User: The target is a glyoxalase/bleomycin resistance protein/dioxygenase superfamily protein: MTIRRVVPDIRCDDLDGSRRFYGLLGFVEVMNLGWVTTLASPSNPTAQLTLMGEDATAAVHPDMSIEVDDVDAVYATVVAAGAEIVHPLQDEEWGVRRFFVRDPNGQVVNVVGHL

The starting nanobody is: QVQLQESGGGLVQAGGSLRLSCAASERISSLYSVGWFRQGPGKEREFAAAILIRTGFTYYADSVKGRFTISRDNDKNTVYLQMNSLKPDDTAVYYCAARKKIRPWVGFEEYDFDYWGQGTQVTVSS

In silico complex, binder last:
Amino acid sequence: MTIRRVVPDIRCDDLDGSRRFYGLLGFVEVMNLGWVTTLASPSNPTAQLTLMGEDATAAVHPDMSIEVDDVDAVYATVVAAGAEIVHPLQDEEWGVRRFFVRDPNGQVVNVVGHL
Amino acid sequence: QVQLQESGGGLVQAGGSLRLSCAASERISSLYSVGWFRQGPGKEREFAAAILIRTGFTYYADSVKGRFTISRDNDKNTVYLQMNSLKPDDTAVYYCAARKKIRPWVGFEEYDFDYWGQGTQVTVSS
């Protein structure tokens, strides 16, 4: 099992204002998928975050996304440990397989793999 | 199904220049990114350069920064890699790669690209 990347997910009521704010810090928009906008460093694209509107496919907003190479193995591990699953492990129409899990502090982690 | 065809490889003396082309079978405006990877003799394939098609932003590996320039021509469905000040260490098979799948995150690892060309040989003599 390998963690491929970790990306903060920022829930936004004001997407344009948020884009401008992170622009002050040096981020630029590199993708816009409608409800998700990805900002990244122009010189280091792994330094990235998402600005998120409403995800119609999930009941809760994640605080961060962790992309892994084997999402099913991670799922089995966290379920065996008794962790709270707050979005079921499933394939999403846009080409990922994911689940959400709540950490001990109440943060929601989107554990995700690309299909 | 995106098909990618590289051209422009060959033999060049150290200090020289070459321009590689990557022609796509569909409009490059439908792609999220196009990049170049290279594999030298006995080495793992490594990232060289990429362009984010929608924004025009470019990214380079440290080993080629300042010497290589990636660009695109949407009308010709082609991405170019201009290679200047070539060194023997630049000798490699150069692969064009493209990402078309919808993903929210940017990355330039091999697994971030969905389609690959067959490669073109670049040989830099000393």

Where do they meet?

Advisor: The site spans several target strands and nearby loops. The binder's CDR2 lies against target Val28, Val30 and Pro45, while CDR3 reaches target Arg4, Arg5, Val7, Met31, Leu33 and His114, among others. Numbering is sequential along each chain, and changes always name binder residues. All structures and outcomes here are computed predictions, plausible but untested by experiment.

User: What does Tyr32His/Tyr111Phe/Asp112Glu do?

Advisor: Tyr32 rests on target Leu33, Tyr111 on target Arg4, and Asp112 forms a salt bridge with target Arg5. Predicted affinity falls. His32 shifts to target Met31, while the other two keep their partners, so the contacts offer no clear cause.

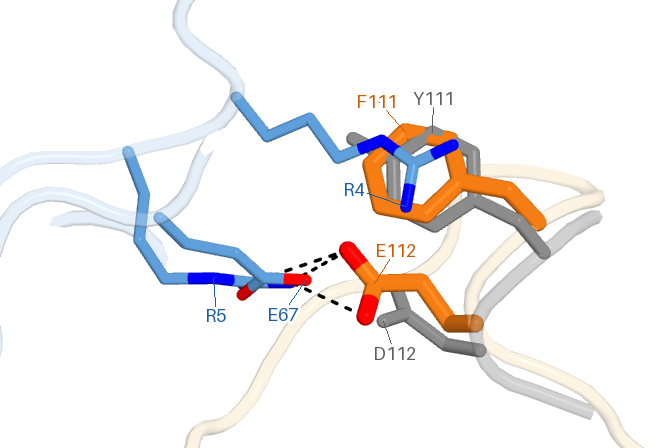
Tyr111Phe/Asp112Glu near target Arg4, Arg5 and Glu67, with old side chains gray, new ones orange and target residues blue. In every panel, a dashed line is a polar contact in that particular model; some don't hold up in repeat predictions, and the text doesn't count them.

User: And Tyr32Ala alone, removing the ring beside target Leu33?

Advisor: Predicted affinity is about the same. Ala32 has no lasting contact, suggesting the ring is dispensable here. The starting design remains the reference, the best so far, on which each round builds.

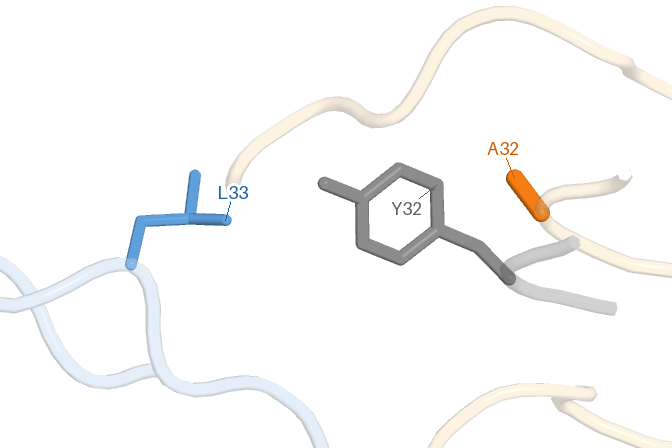
Tyr32Ala beside target Leu33.

User: What about Arg103Asn/Val106Thr/Gly107His?

Advisor: Arg103 touches target His114, and Gly107 grazes target Arg5. Val106 sits against target Val30 and Pro45, with backbone hydrogen bonds to target Arg5 and Gln48. Predicted affinity falls sharply, and no reliable binding arrangement emerges. A hydroxyl at 106 may suit those nonpolar neighbors poorly, though any of the three could be responsible.

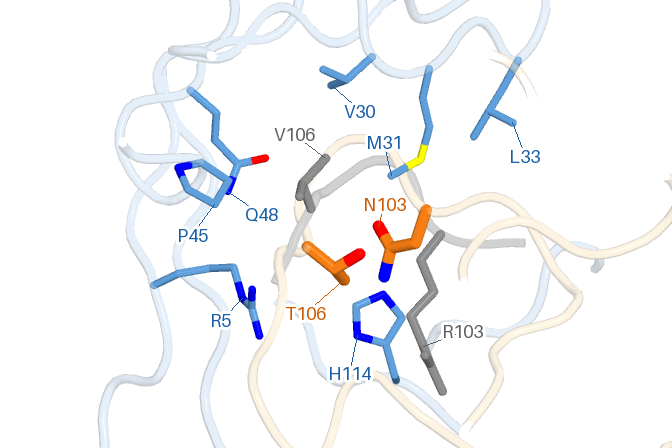
Val106Thr/Arg103Asn laid onto the earlier design's pose, near target Val30, Pro45, Gln48 and His114.

User: How does Pro104Ala fare?

Advisor: Pro104 makes a backbone hydrogen bond with target Thr38. Predicted affinity holds roughly steady. Alanine keeps that bond, so the proline ring seems unnecessary for it. The reference stays.

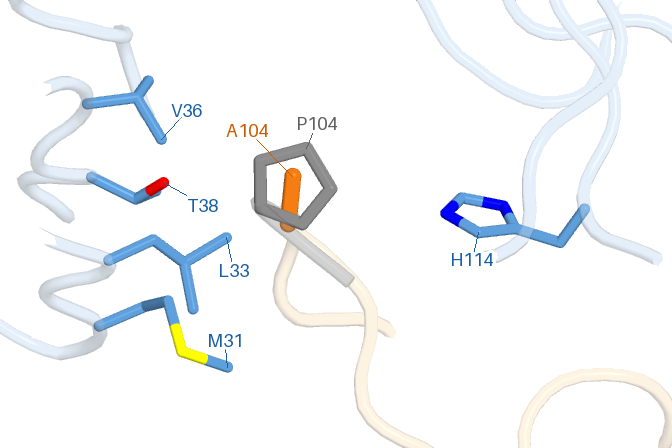
Pro104Ala near target Met31, Val36 and Thr38.

User: Next is Leu52Gly/Ile102Gln/Gly107Ser.

Advisor: Leu52 leans on target Val30 and Ile102 on target Leu33, while Gly107 skims target Arg5. The set is expected to reduce affinity greatly, and the binder's placement becomes uncertain. Giving up two hydrophobic side chains at once is a plausible cause.

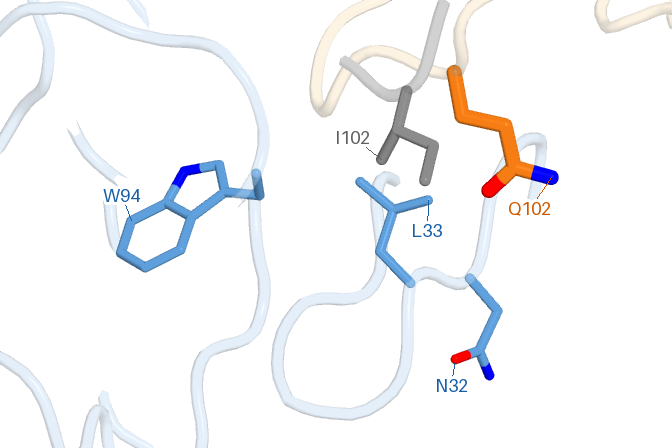
Ile102Gln near target Asn32, Leu33 and Trp94.

User: Tyr59 touches target Pro45, and Tyr111 target Arg4. What happens with Tyr59Gln/Tyr111Arg?

Advisor: Predicted affinity falls. Gln59 still meets Pro45. Arg111 gains a salt bridge with target Asp69, but both it and binder Arg103 now lie near the positive Arg4, and repulsion may outweigh the gain.

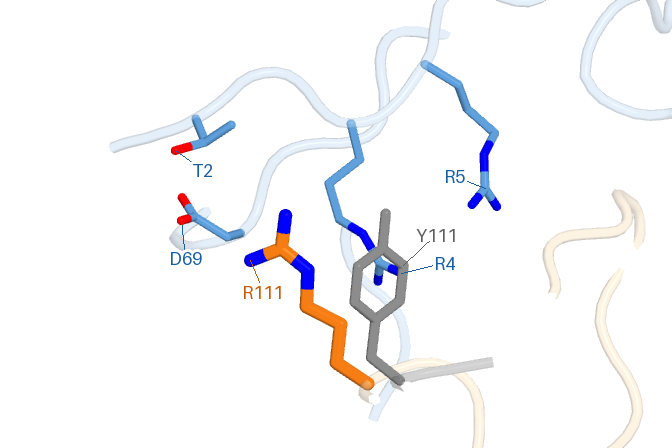
Tyr111Arg near target Arg4, Arg5 and Asp69.

User: What does Trp105Leu/Gly107Trp bring?

Advisor: Trp105 spreads over target Arg5, Val7, Ser65, Glu67, Val112 and His114, whereas Gly107 hardly reaches Arg5. Predicted affinity changes little. Leu105 keeps most of those partners, and Trp107 meets target Arg5, Pro45 and Thr46, but binder Asp112 loses its salt bridge. Gains and losses may cancel, and neither change is kept.

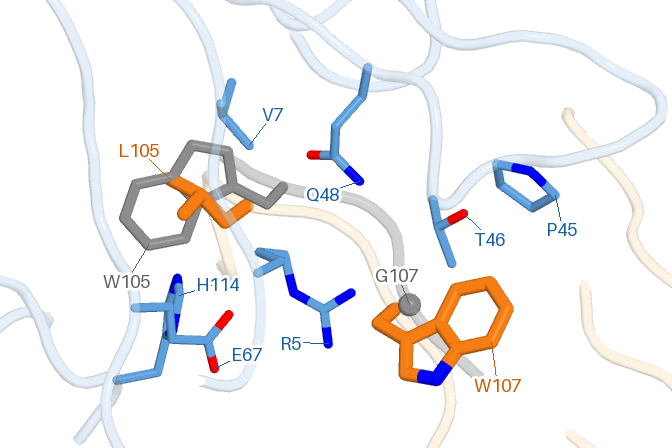
Trp105Leu/Gly107Trp among target Arg5, Val7, Pro45, Thr46 and His114.

User: And Leu52Ile/Arg99Tyr/Pro104Lys?

Advisor: Leu52 contacts target Val30, Arg99 target Met31, and Pro104 bonds through its backbone to target Thr38. Together the changes are expected to reduce affinity. Lys104 reaches target Val36 and Thr50 and pairs with target Asp9, but Ile52 and Tyr99 scarcely touch the target. Lost packing, or the cost of burying a charge, could explain it.

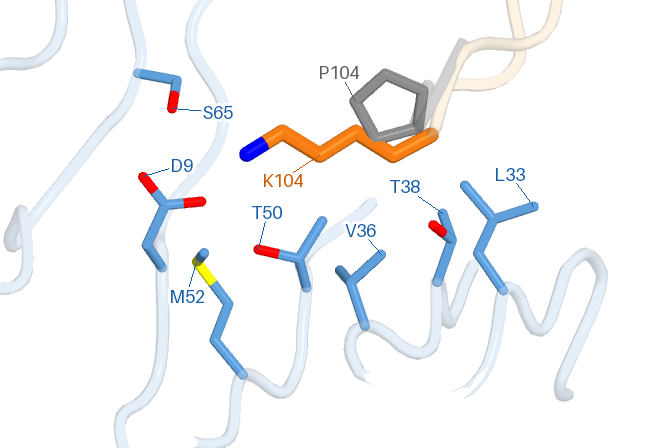
Pro104Lys near target Asp9, Val36, Thr38 and Thr50.

User: What about Pro104Leu, at that same backbone link to target Thr38?

Advisor: Predicted affinity rises, and this becomes the reference. Leu104 keeps the link, adds a backbone hydrogen bond with target His114, and nestles against target Met31, Trp94 and His114. It probably fills a largely hydrophobic space that proline and alanine leave open.

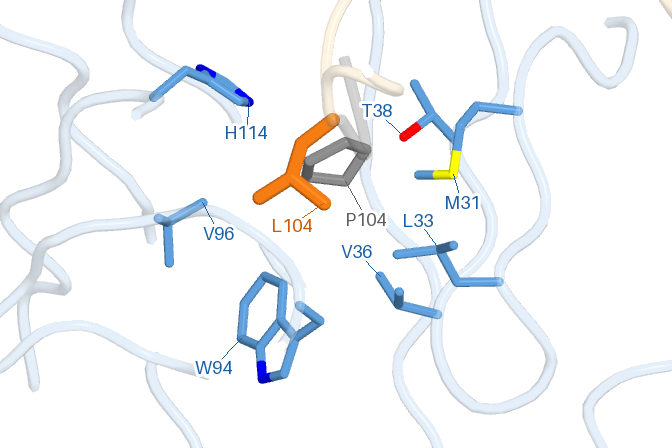
Pro104Leu among target Met31, Thr38, Trp94 and His114.

User: How does Leu52Ile/Arg54Lys/Thr55Pro compare?

Advisor: In the reference, Leu52 rests on target Val30, Thr55 only brushes it, and Arg54 grazes target Asn32. Predicted affinity is essentially level. Pro55 settles onto Val30 as Ile52 draws away and Lys54 stays marginal, perhaps an even trade. The reference stands.

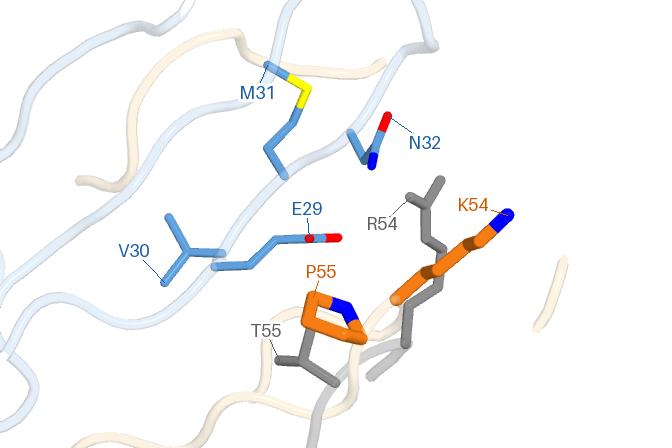
Thr55Pro/Arg54Lys near target Glu29, Val30 and Asn32.

User: And Thr55Ile/Phe57Tyr/Tyr59Trp?

Advisor: Thr55 skims target Val30, Phe57 covers target Val28, Val30, Pro42 and Pro45, and Tyr59 meets Pro45. No real change in affinity is predicted, so none is kept. Ile55 engages Val30 and Trp59 stays on Pro45, but Tyr57 retains only Val28, possibly offsetting any gain.

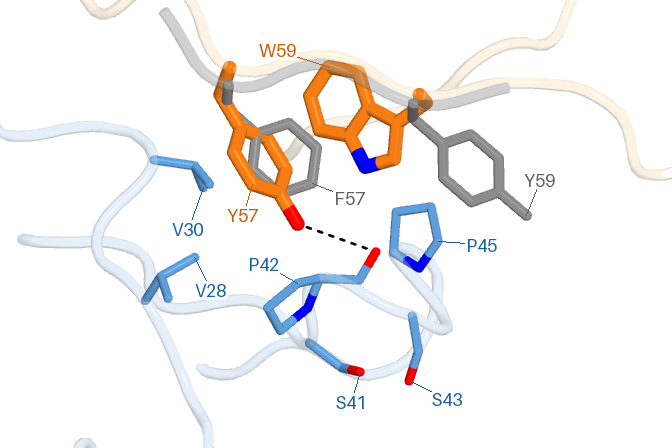
Tyr59Trp/Phe57Tyr near target Val28, Val30, Pro42 and Pro45.

User: What follows from Val106Ser/Tyr111Gln/Asp112Ile?

Advisor: Val106 lies against target Val30 and Pro45, Tyr111 against target Arg4, and Asp112 pairs with target Arg5. Predicted affinity falls steeply, with no trustworthy structure for the complex. Removing a hydrophobic contact, an aromatic ring and a salt bridge together may be too much, though their shares cannot be separated.

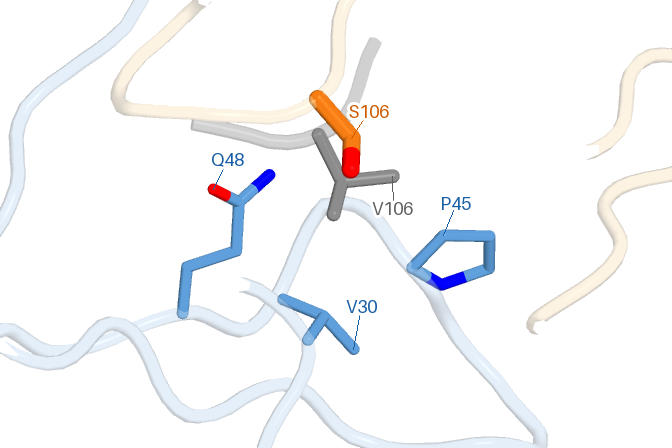
Val106Ser near target Val30, Pro45 and Gln48.

User: Thr55 brushes target Val30, and Arg103 touches target His114. What does Thr55Leu/Arg103Ser do?

Advisor: The pair is expected to enhance affinity, and both join the reference. Leu55 lies across target Glu29 and Val30, while Ser103 keeps the His114 contact. Leucine's reach may help, as may shedding a positive charge near the target's arginines, but neither change is tried alone.

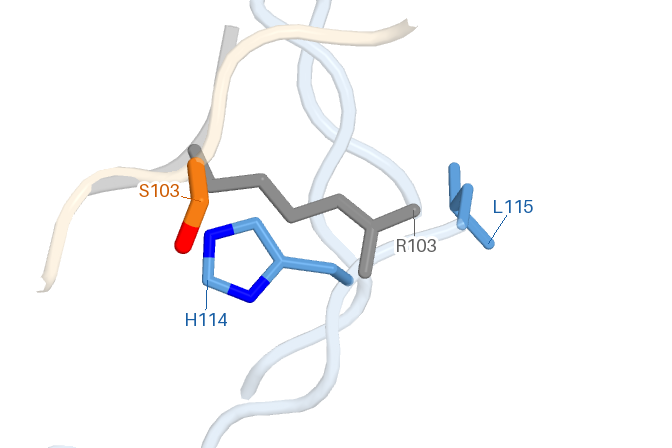
Arg103Ser beside target His114 and Leu115.

User: What about Leu104Tyr?

Advisor: Leu104 now sits against target Met31, Trp94 and Val96, with backbone bonds to target Thr38 and His114. Predicted affinity falls. Tyr104 keeps those bonds, adds a hydrogen bond to Trp94, and trades Val96 for target Leu33. The contacts alone do not explain the drop, though a larger, more polar ring may fit less comfortably. Leucine stays.

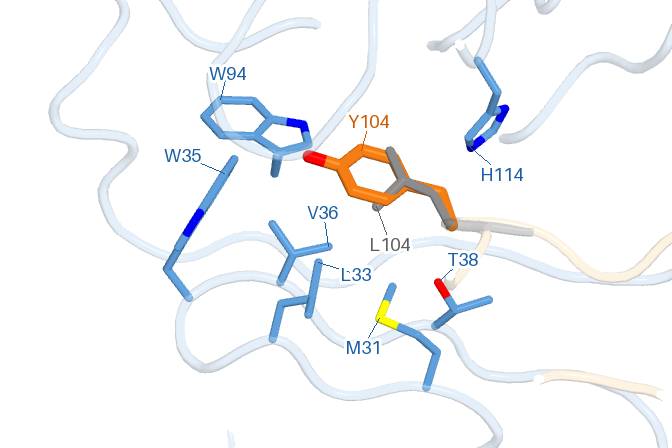
Leu104Tyr among target Met31, Leu33, Thr38, Trp94 and His114.

User: And Tyr59Phe/Gly107Leu/Phe108Trp?

Advisor: Tyr59 and Phe108 both contact target Pro45, and Gly107 grazes target Arg5. Predicted affinity falls a long way. Phe59 holds Pro45, Leu107 gains little, Trp108 moves to target Thr46, and binder Ile102 loses target Met31. Added bulk may distort CDR3, although round seven tolerates tryptophan at 107 alongside a smaller residue at 105.

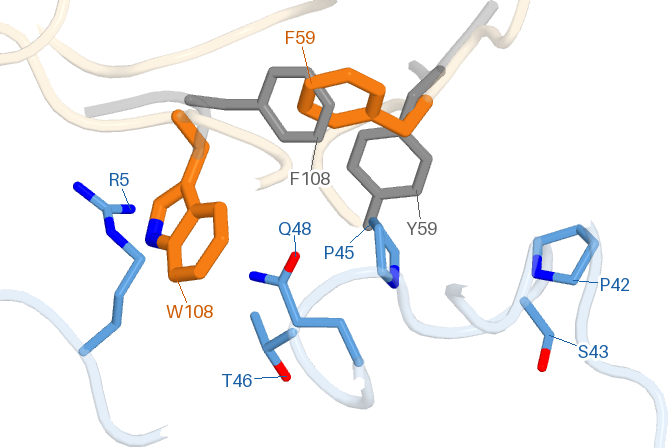
Phe108Trp/Tyr59Phe near target Pro42, Pro45 and Thr46.

User: How does Ile102Pro/Trp105Leu/Phe113Tyr fare?

Advisor: Ile102 touches target Met31 and Leu33. Trp105 spans a broad patch from target Arg5 to His114 and hydrogen-bonds to target Thr50, while Phe113 has no lasting contact. Predicted affinity rises, and all three enter the reference. Pro102 keeps both partners, Leu105 sits on target Arg5, Val6, Val7 and Ser65, and Tyr113 stays off the target. Binder Tyr32 gains a hydrogen bond to target Val30's backbone. Proline may stiffen the loop usefully, but no single change can take the credit.

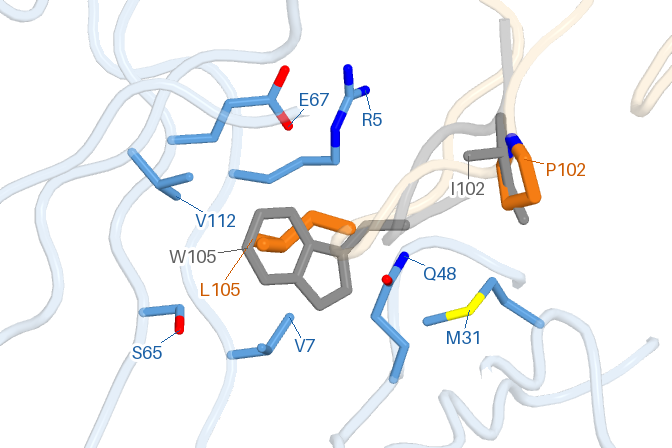
Trp105Leu/Ile102Pro near target Arg5, Val7, Met31 and Ser65.

User: What does Leu55Thr/Tyr111Glu do?

Advisor: Leu55 covers target Glu29 and Val30, and Tyr111 rests on target Arg4. This pair is expected to reduce affinity markedly. Thr55 keeps only Val30, and Glu111 hardly meets Arg4, although binder Glu109 and Asp112 form salt bridges with it. Binder Tyr32 also loses its hydrogen bond. The new charge pairs apparently cannot repay the lost contacts.

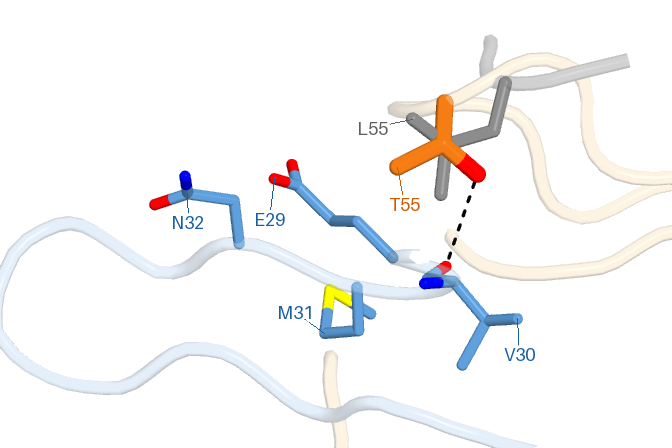
Leu55Thr near target Glu29, Val30 and Met31.

User: Which design comes out best overall?

Advisor: The one from round sixteen, carrying Thr55Leu/Ile102Pro/Arg103Ser/Pro104Leu/Trp105Leu/Phe113Tyr. Its predicted affinity is far above that of the start, and its interface is modelled with confidence.

Its sequence is: QVQLQESGGGLVQAGGSLRLSCAASERISSLYSVGWFRQGPGKEREFAAAILIRLGFTYYADSVKGRFTISRDNDKNTVYLQMNSLKPDDTAVYYCAARKKPSLLVGFEEYDYDYWGQGTQVTVSS

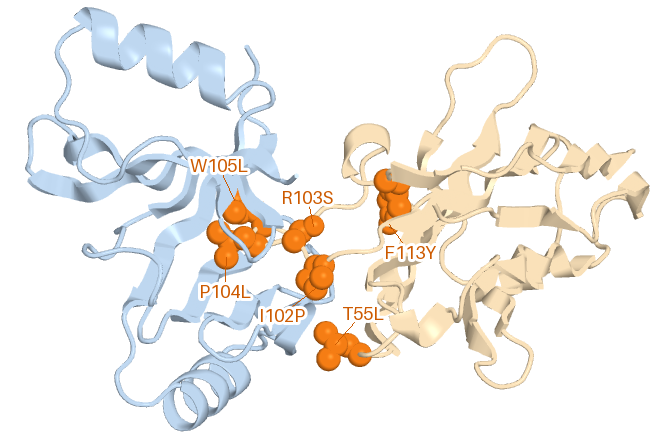
The whole final complex, with the target pale blue, the binder pale orange and side chains that differ from the start as orange spheres.

User: So what does this target want from a binder?

Advisor: The predictions favor a mostly hydrophobic CDR3 tip. The clearest evidence is at binder position 104, where leucine does better than proline or tyrosine and ends up among target Val36, Thr50, Met52 and Trp94, its backbone bonded to target Thr38 and His114. Around it, the best design has Pro102 on target Met31 and Leu33, a small Ser103, Leu105 on the strand around target Val7, and Val106 against target Val30.

They also favor nonpolar cover for target Val30 and Pro45, from binder Leu52, Leu55, Phe57, Tyr59 and Phe108, with Tyr111 on target Arg4 and an acidic residue at 112 facing target Arg5.

They disfavor polar residues at 106, stripping the hydrophobic side chains from 52 and 102, enlarging 107 and 108 together, and replacing Tyr111, though all of that evidence comes from combined changes. A new salt bridge or hydrogen bond is no guarantee of higher predicted affinity here, and well-fitted nonpolar packing appears to matter more.